Student: The surface this binder covers is mostly beta strands, with a few adjoining loops, on a Pseudomonas transferrin-binding protein B C-lobe/N-lobe beta barrel domain-containing protein.

The target sequence is MSSINGTYVSYNSDAKLVVTDGNDSNGSFGGQLTQAGVNYNVTGHYHFQNSTGQPTIIAFTGYNDGHGYVTFAAFSPDHNYGKLRASGSRTTFDGQVVGLGGEFVKQ

The starting minibinder is DDDNFKLKREYKTDDMYSMILESEDGVYVIEMIKLGDQIVVILSYIKDNEISQLIITSDATDFDEALKEVFELIN

Structure prediction before any mutation:
């Protein structure tokens, strides 16, 4: 029932984030990230800052048992989640880390 | 005074750790991945509509040890 739920697309990181099960009481969510054709199971959390106009802070991690991990930190400049400005990484099981940036736009 | 942090969110599994940590004028997001005998740390700082990020590979044996290293960097 949270407004964070939905589908977000980032063209510059070749990624699609589907957020489900957002819970405004504890700031948790689940979902899936498809990045460069690989689907990751996502767990995330978000924090409402107490001042009007402060962005919501978002962190999520994703796992694929054949490809490794993704991590993202992001913020939403307002509480409507129209855009998320994000920075993240893909970490392979052999420890290689590739930076991912992006702006996720809610569909 | 200027190292006052407030833990806002925390999530931990056997191989992943995530934390949102509020500071005086910005927010840290700390994400960790345990890979064999190493921990990959992705440290993000969000302030003034910007994200800066630092990636660290640590020889720490658990997330608590790696987190101590992170706190040394951000204090």
């Amino acid at each position: 029932m949270s407004s964070i739920n939905g589908t977000y697309v980032s063209y510059n990181s070749d990624a699609k984030l589907v957020v489900t099960d957002g819970n405004d009481s504890n700031g948790s969510f689940g979902g899936q990230l498809t990045q460069a054709g690989v689907n990751y199971n996502v767990t995330g959390h978000y924090h409402f800052q107490n001042s009007t106009g402060q962005p919501t802070i978002i962190a999520f991690t994703g796992y694929n048992d054949g490809h490794g991990y993704v991590t993202f930190a992001a913020f939403s400049p307002d509480h409507n989640y129209g855009k998320l400005r994000a920075s993240g990484s893909r970490t392979t099981f052999d420890g290689q880390v590739v930076g991912l940036g992006g702006e996720f736009v809610k569909q | 005074d200027d190292d006052n942090f407030k833990l806002k969110r925390e999530y931990k599994t056997d191989d992943m750790y995530s934390m949102i940590l509020e500071s005086e004028d910005g927010v840290y997001v700390i994400e960790m991945i345990k890979l064999g005998d190493q921990i990959v740390v992705i440290l993000s700082y969000i302030k003034d509509n910007e994200i800066s990020q630092l990636i660290i590979t640590s020889d720490a044996t658990d997330f608590d040890e790696a987190l101590k290293e992170v706190f040394e960097l951000i204090n």

Tutor: All the structures here are models, and the binding outcomes are computed from them, not measured.

Student: Binder Glu31 hydrogen-bonds to the target's Phe60 backbone and rests against Thr61 and Thr71. Will p.Glu31Gln let the binder engage more strongly?

Tutor: Yes, more strongly, by prediction, so it becomes the baseline, our best design so far. Gln31 keeps the Phe60 bond and adds one to the target's Phe72 backbone. An amide both donates and accepts hydrogen bonds, which probably suits this backbone better than a charged carboxylate.

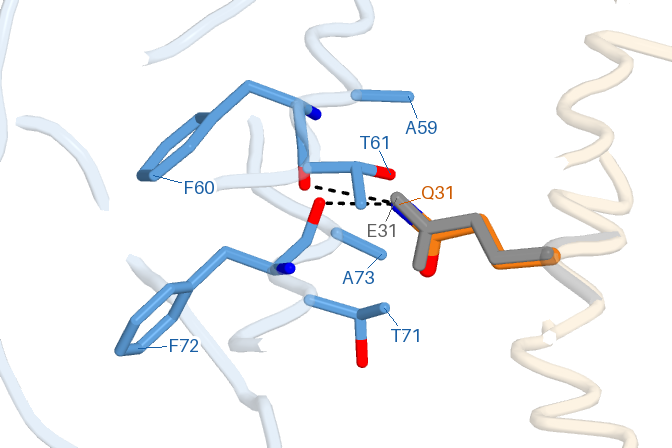
p.Glu31Gln near target Phe60 and Phe72, with the old side chain gray, the new one orange and target residues blue. Here and below, any dashes link polar atoms that lie close in one sampled model; the text follows the consensus of the predictions, so the two can differ.

Student: Binder Met19 only grazes target His45. Would ordering p.Met19Phe give me a better binder?

Tutor: No, a far worse one is predicted. Phe19 makes no steady target contact, and binder Asp15 and Met16 lose target Tyr69. The ring may disturb the binder's own packing.

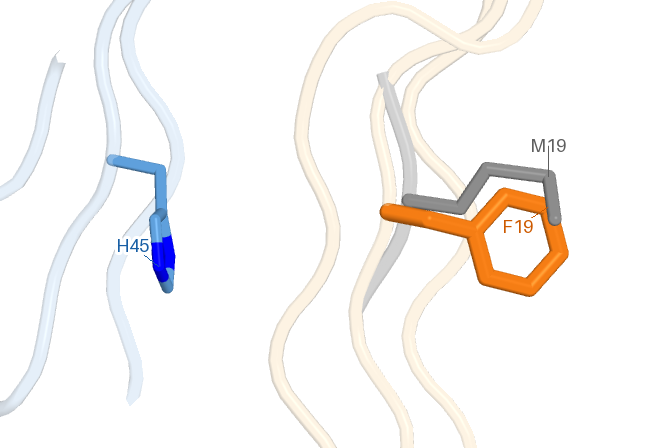
p.Met19Phe beside target His45.

Student: Binder Lys8 lies against target His47, Glu24 has no lasting contact, and Gln53 hydrogen-bonds to target Ser87. Suppose p.Lys8Leu + p.Glu24Lys + p.Gln53Arg were present. Would binding be poorer?

Tutor: No, it is predicted to improve, and all three join the baseline. Leu8 keeps His47 and Lys24 stays free. Arg53 bonds to the Ser87 backbone and reaches target Gly88 and Ser89. That reach may help, but the trial cannot assign credit.

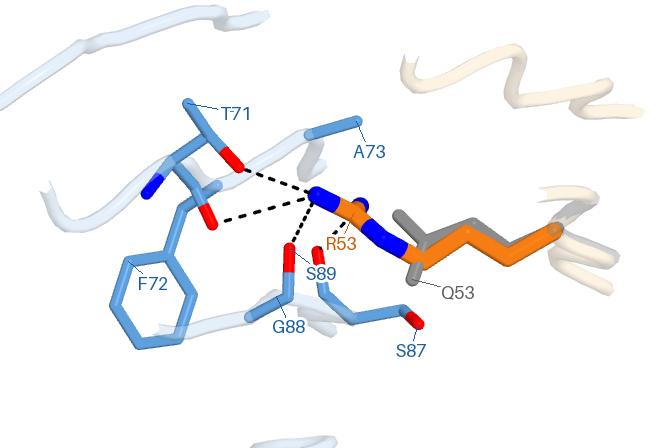
p.Gln53Arg with target Ser87, Gly88 and Ser89.

Student: Binder Gln31 has its backbone bonds, Leu35 touches target Phe93, and Ile51 meets target Phe75 and Ser87. Would p.Gln31Phe + p.Leu35Phe + p.Ile51Leu bind better or worse than the baseline?

Tutor: Worse, in the models. Phe31 spreads over target Ala59 to Thr61, Phe35 over Thr91 to Phe93, and Leu51 adds Ala86. The extra packing may not repay the hydrogen bonds lost at binder position 31.

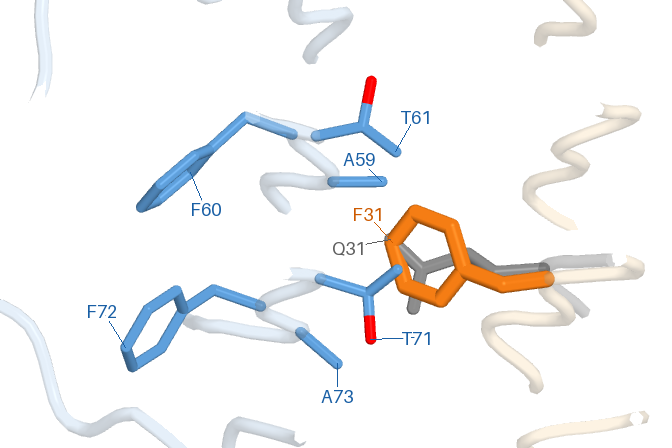
p.Gln31Phe among target Ala59, Phe60, Thr61 and Phe72.

Student: Binder Arg9 bonds to the target's Asn26 and Tyr46 backbones, Leu35 touches Phe93, and Ser44 skims Ala73. Will p.Arg9Ile + p.Leu35Phe + p.Ser44Thr strengthen binding?

Tutor: No, predicted binding is much weaker. Ile9 sits against target His45 and Tyr46 without those bonds, Phe35 adds Thr92, and Thr44 meets Ala73. Binder Asp15 and Ser18 also lose their hydrogen bonds, suggesting a wider shift with no clear culprit.

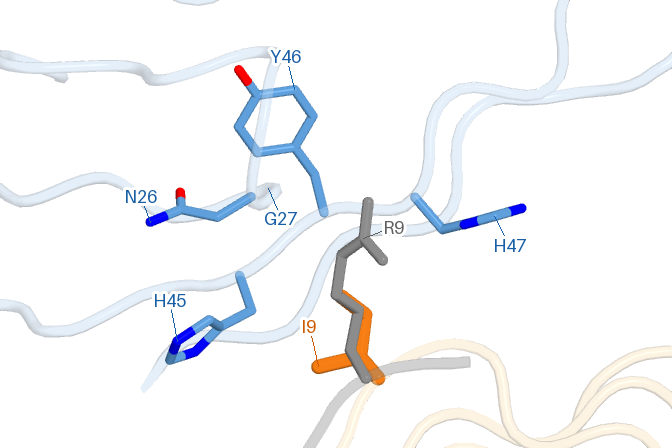
p.Arg9Ile near target Asn26, His45 and Tyr46.

Student: Binder Ser18 bonds to target His45, Ile42 brushes Thr71 and Ser89, and Arg53 bonds to Ser87 and Ser89. Would ordering p.Ser18Arg + p.Ile42Leu + p.Arg53Pro get me a better binder?

Tutor: No, an equivalent one is expected, so the baseline stays. Arg18 bonds to target Thr43 and His45, and Leu42 settles against Thr71, Phe72 and Gly88, while Pro53 merely touches Ser87. Gains and losses may cancel.

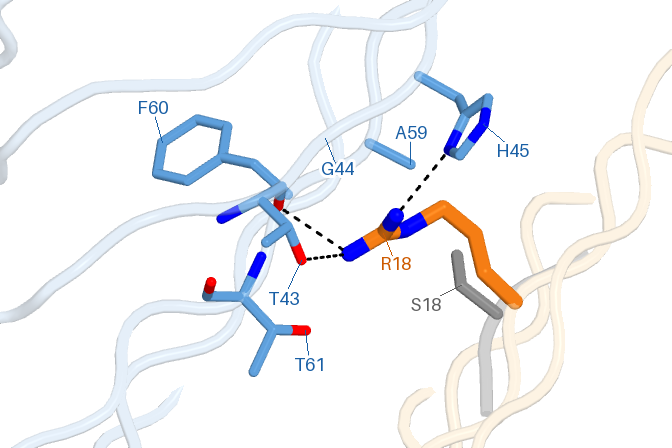
p.Ser18Arg with target Thr43, Gly44 and His45.

Student: Binder Gln31 bonds to target Phe60 and Phe72. Suppose p.Gln31Val were present. Would the binder be poorer?

Tutor: Yes, poorer by prediction. Val31 hardly reaches target Thr61 and Thr71, and binder Asp15 and Met16 lose Tyr69. This lone mutation supports the idea that the site needs a longer, polar side chain.

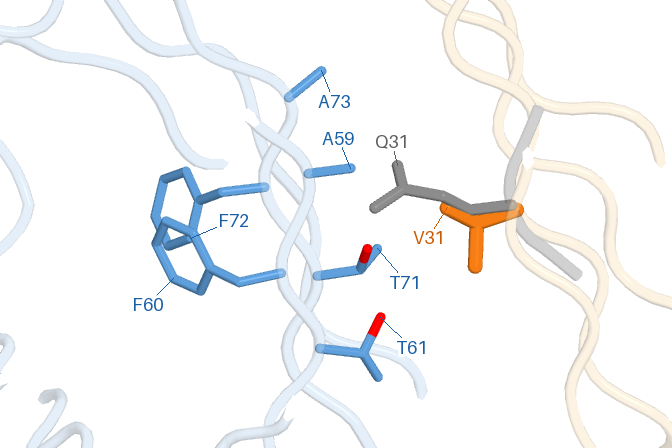
p.Gln31Val near target Phe60, Thr61, Thr71 and Phe72.

Student: Binder Val40 rests on target Thr91. Would p.Val40Ile bind better or worse?

Tutor: Neither; it is modelled as about the same. Ile40 only skims target Thr91 and Val97, so the added carbon apparently finds little to fill.

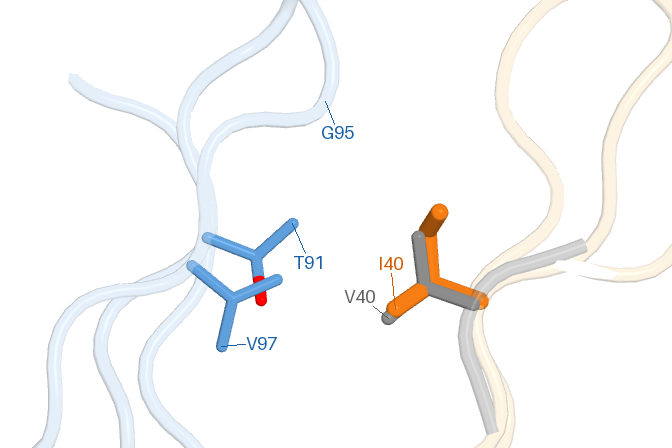
p.Val40Ile near target Thr91 and Val97.

Student: Binder Asp15 bonds to target Tyr69, Leu35 touches Phe93, and Ile42 brushes Thr71 and Ser89. Will p.Asp15Lys + p.Leu35Ile + p.Ile42Phe make it engage more strongly?

Tutor: Yes, more strongly in the prediction, and all three enter the baseline. Lys15 moves to target Tyr63, Ile35 contacts Tyr69, Thr91 and Phe93, and Phe42 lies against Thr71 and Ser89. Binder Lys34 gains a backbone bond to Tyr69. Closer packing around these aromatic and small polar residues plausibly helps, though no mutation is isolated.

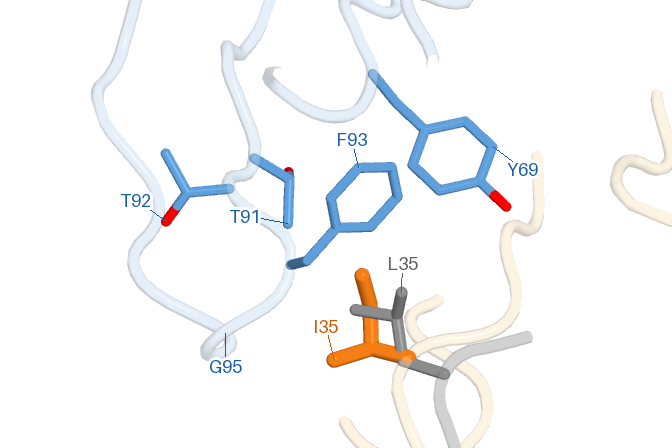
p.Leu35Ile among target Tyr69, Thr91 and Phe93.

Student: Binder Leu8 touches target His47, Glu10 grazes His45, and Arg53 now bonds to Thr71, Ser87 and Ser89. Would ordering p.Leu8Gly + p.Glu10Tyr + p.Arg53Gln give me a better binder?

Tutor: No, a worse one is predicted. Tyr10 still only grazes His45, Gly8 nearly loses His47, and Gln53 makes none of arginine's bonds. Either loss could matter, and glycine may also loosen the binder's strand.

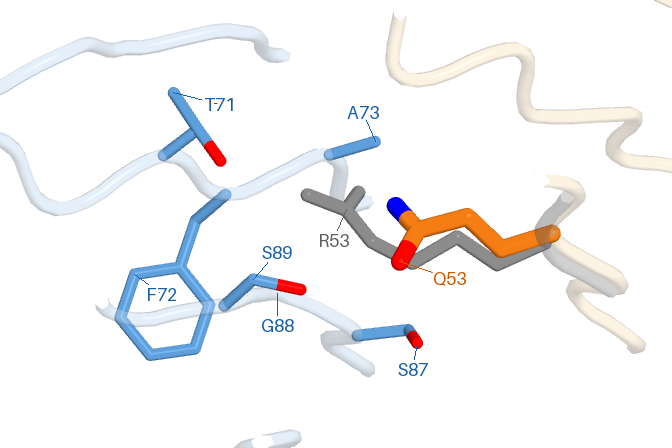
p.Arg53Gln near target Thr71, Ser87 and Ser89.

Student: Binder Met19 grazes target His45, Val27 touches Ile57, and Asn49 lies on Phe75, its backbone bonded to Arg85. Suppose I add p.Met19Leu + p.Val27Tyr + p.Asn49Met. Is the binder poorer?

Tutor: No, it is predicted to be about as good, and the baseline stands. Leu19 has no steady contact, Tyr27 adds a bond to target Gln49, and Met49 adds Pro77. These peripheral additions seem to bring little.

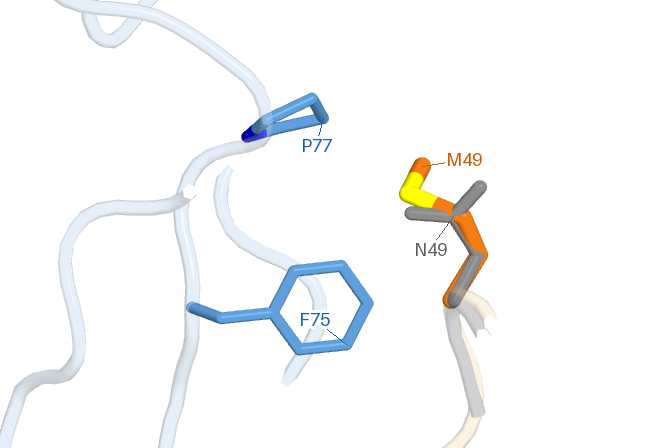
p.Asn49Met beside target Phe75 and Pro77.

Student: Binder Leu8 touches target His47, Met16 touches Thr61, and Ile51 covers Ala73, Phe75 and Ser87. Would p.Leu8Ser + p.Met16Tyr + p.Ile51Tyr bind better or worse?

Tutor: Far worse, the models say. Yet each gains a hydrogen bond to the target: Ser8 to His47, Tyr16 to Thr43, and Tyr51 to the Ala73 backbone. Binder Tyr11 loses its Thr43 bond, but the contacts don't explain so large a drop.

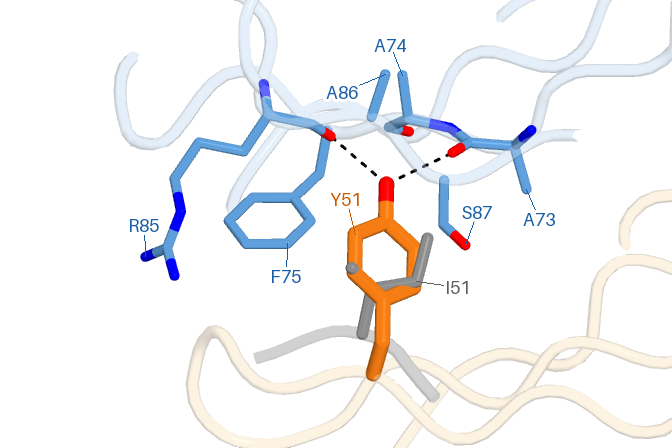
p.Ile51Tyr with target Ala73, Phe75 and Ser87.

Student: Binder Met19 grazes target His45, Val27 touches Ile57, and Ile55 skims Ser89 and Val97. Will p.Met19Leu + p.Val27Tyr + p.Ile55Val tighten binding?

Tutor: No, predicted strength is about the same. Leu19 grazes His45, Tyr27 bonds to target Gln49 and Gln54, and Val55 meets Val97. Binder Tyr11 and Lys15 lose contacts, perhaps offsetting this.

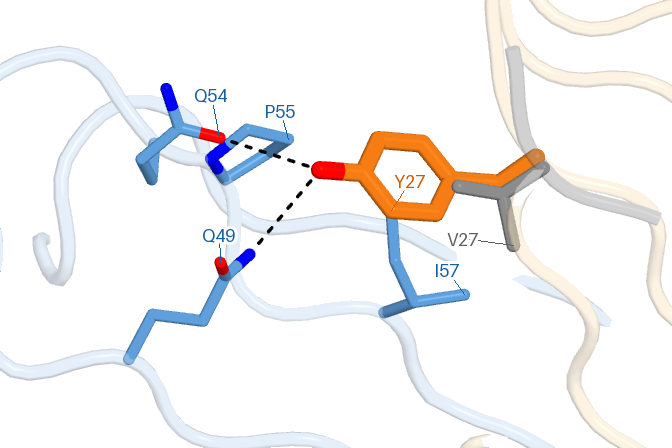
p.Val27Tyr with target Gln49, Gln54, Pro55 and Ile57.

Student: Binder Arg9 bonds to target Asn26, Tyr46 and His47, Met16 touches Thr61, and Ile55 skims Ser89 and Val97. Would ordering p.Arg9Ser + p.Met16Val + p.Ile55Val get me something better?

Tutor: No, an equivalent binder is expected. Ser9 bonds to target His45 instead, Val16 keeps Thr61, and Val55 meets Val97. Arginine's network appears replaceable.

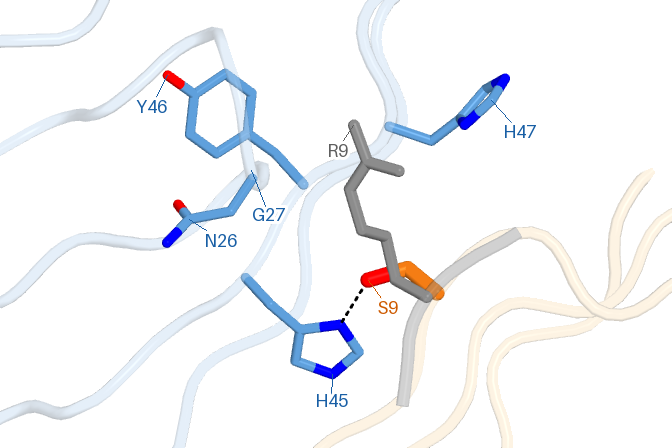
p.Arg9Ser near target Asn26, His45, Tyr46 and His47.

Student: Binder Arg9 has those same bonds, Val40 now lacks steady contact, and Asn49 meets target Phe75 and Arg85. Suppose p.Arg9Ser + p.Val40Ile + p.Asn49Met were present. Would binding suffer?

Tutor: No, it is computed to be about as good. Ser9 again bonds to His45, Ile40 barely reaches the target, and Met49 keeps Phe75 but loses Arg85. A small polar residue may suffice at binder position 9.

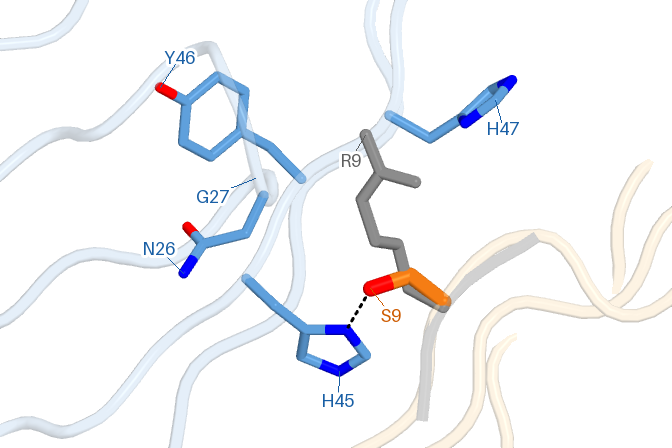
p.Arg9Ser beside target His45 and His47.

Student: Binder Ser18 bonds to target His45, Asn49 meets Phe75 and Arg85, and Glu50 brushes Phe75. Would p.Ser18Leu + p.Asn49Leu + p.Glu50Met bind better or worse?

Tutor: Neither; the prediction is about level. Leu18 lies against target His45 and Ala59, Leu49 keeps only Phe75, and Met50 still just brushes it. Packing may compensate for the lost hydrogen bonds.

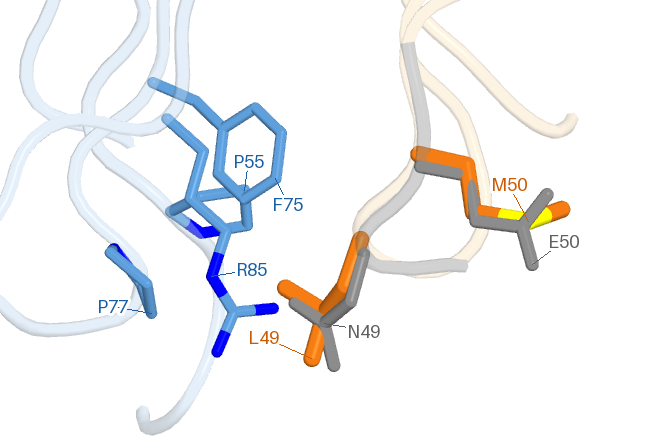
p.Asn49Leu + p.Glu50Met near target Phe75, Pro77 and Arg85.

Student: Which design is best overall?

Tutor: The baseline carrying p.Lys8Leu + p.Asp15Lys + p.Glu24Lys + p.Glu31Gln + p.Leu35Ile + p.Ile42Phe + p.Gln53Arg. It is predicted to bind far better than the start, with a confidently modelled interface.

Its sequence is DDDNFKLLREYKTDKMYSMILESKDGVYVIQMIKIGDQIVVFLSYIKDNEISRLIITSDATDFDEALKEVFELIN

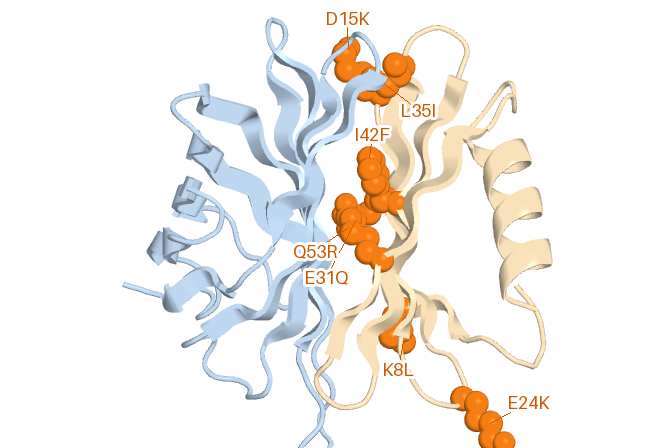
The final complex, with the target pale blue, the binder pale orange and side chains that differ from the start as orange spheres.

Student: So what does this target want?

Tutor: The predictions most clearly favor glutamine at binder position 31, bonding to the target's Phe60 and Phe72 backbones. Around it, the binder's Ile20, Val27, Val29, Ile46 and Ile51 provide a hydrophobic face over target Ile57, Ala59, Ala73 and Phe75.

On evidence from combined mutations, they also favor the binder's Leu8 against target His47, Ile35 against Tyr69 and Phe93, Phe42 against Thr71 and Ser89, and a long hydrogen-bond donor, Arg53, reaching Ser87 and Ser89. Binder position 9 accepts arginine or serine, while 27, 40, 49 and 55 seem tolerant.

They argue against Phe19 and Val31 in the binder and, less certainly, against Ile9, Phe31, Phe35, tyrosine at 16 or 51, and very small residues at 8. Extra contacts alone do not reliably improve predicted binding.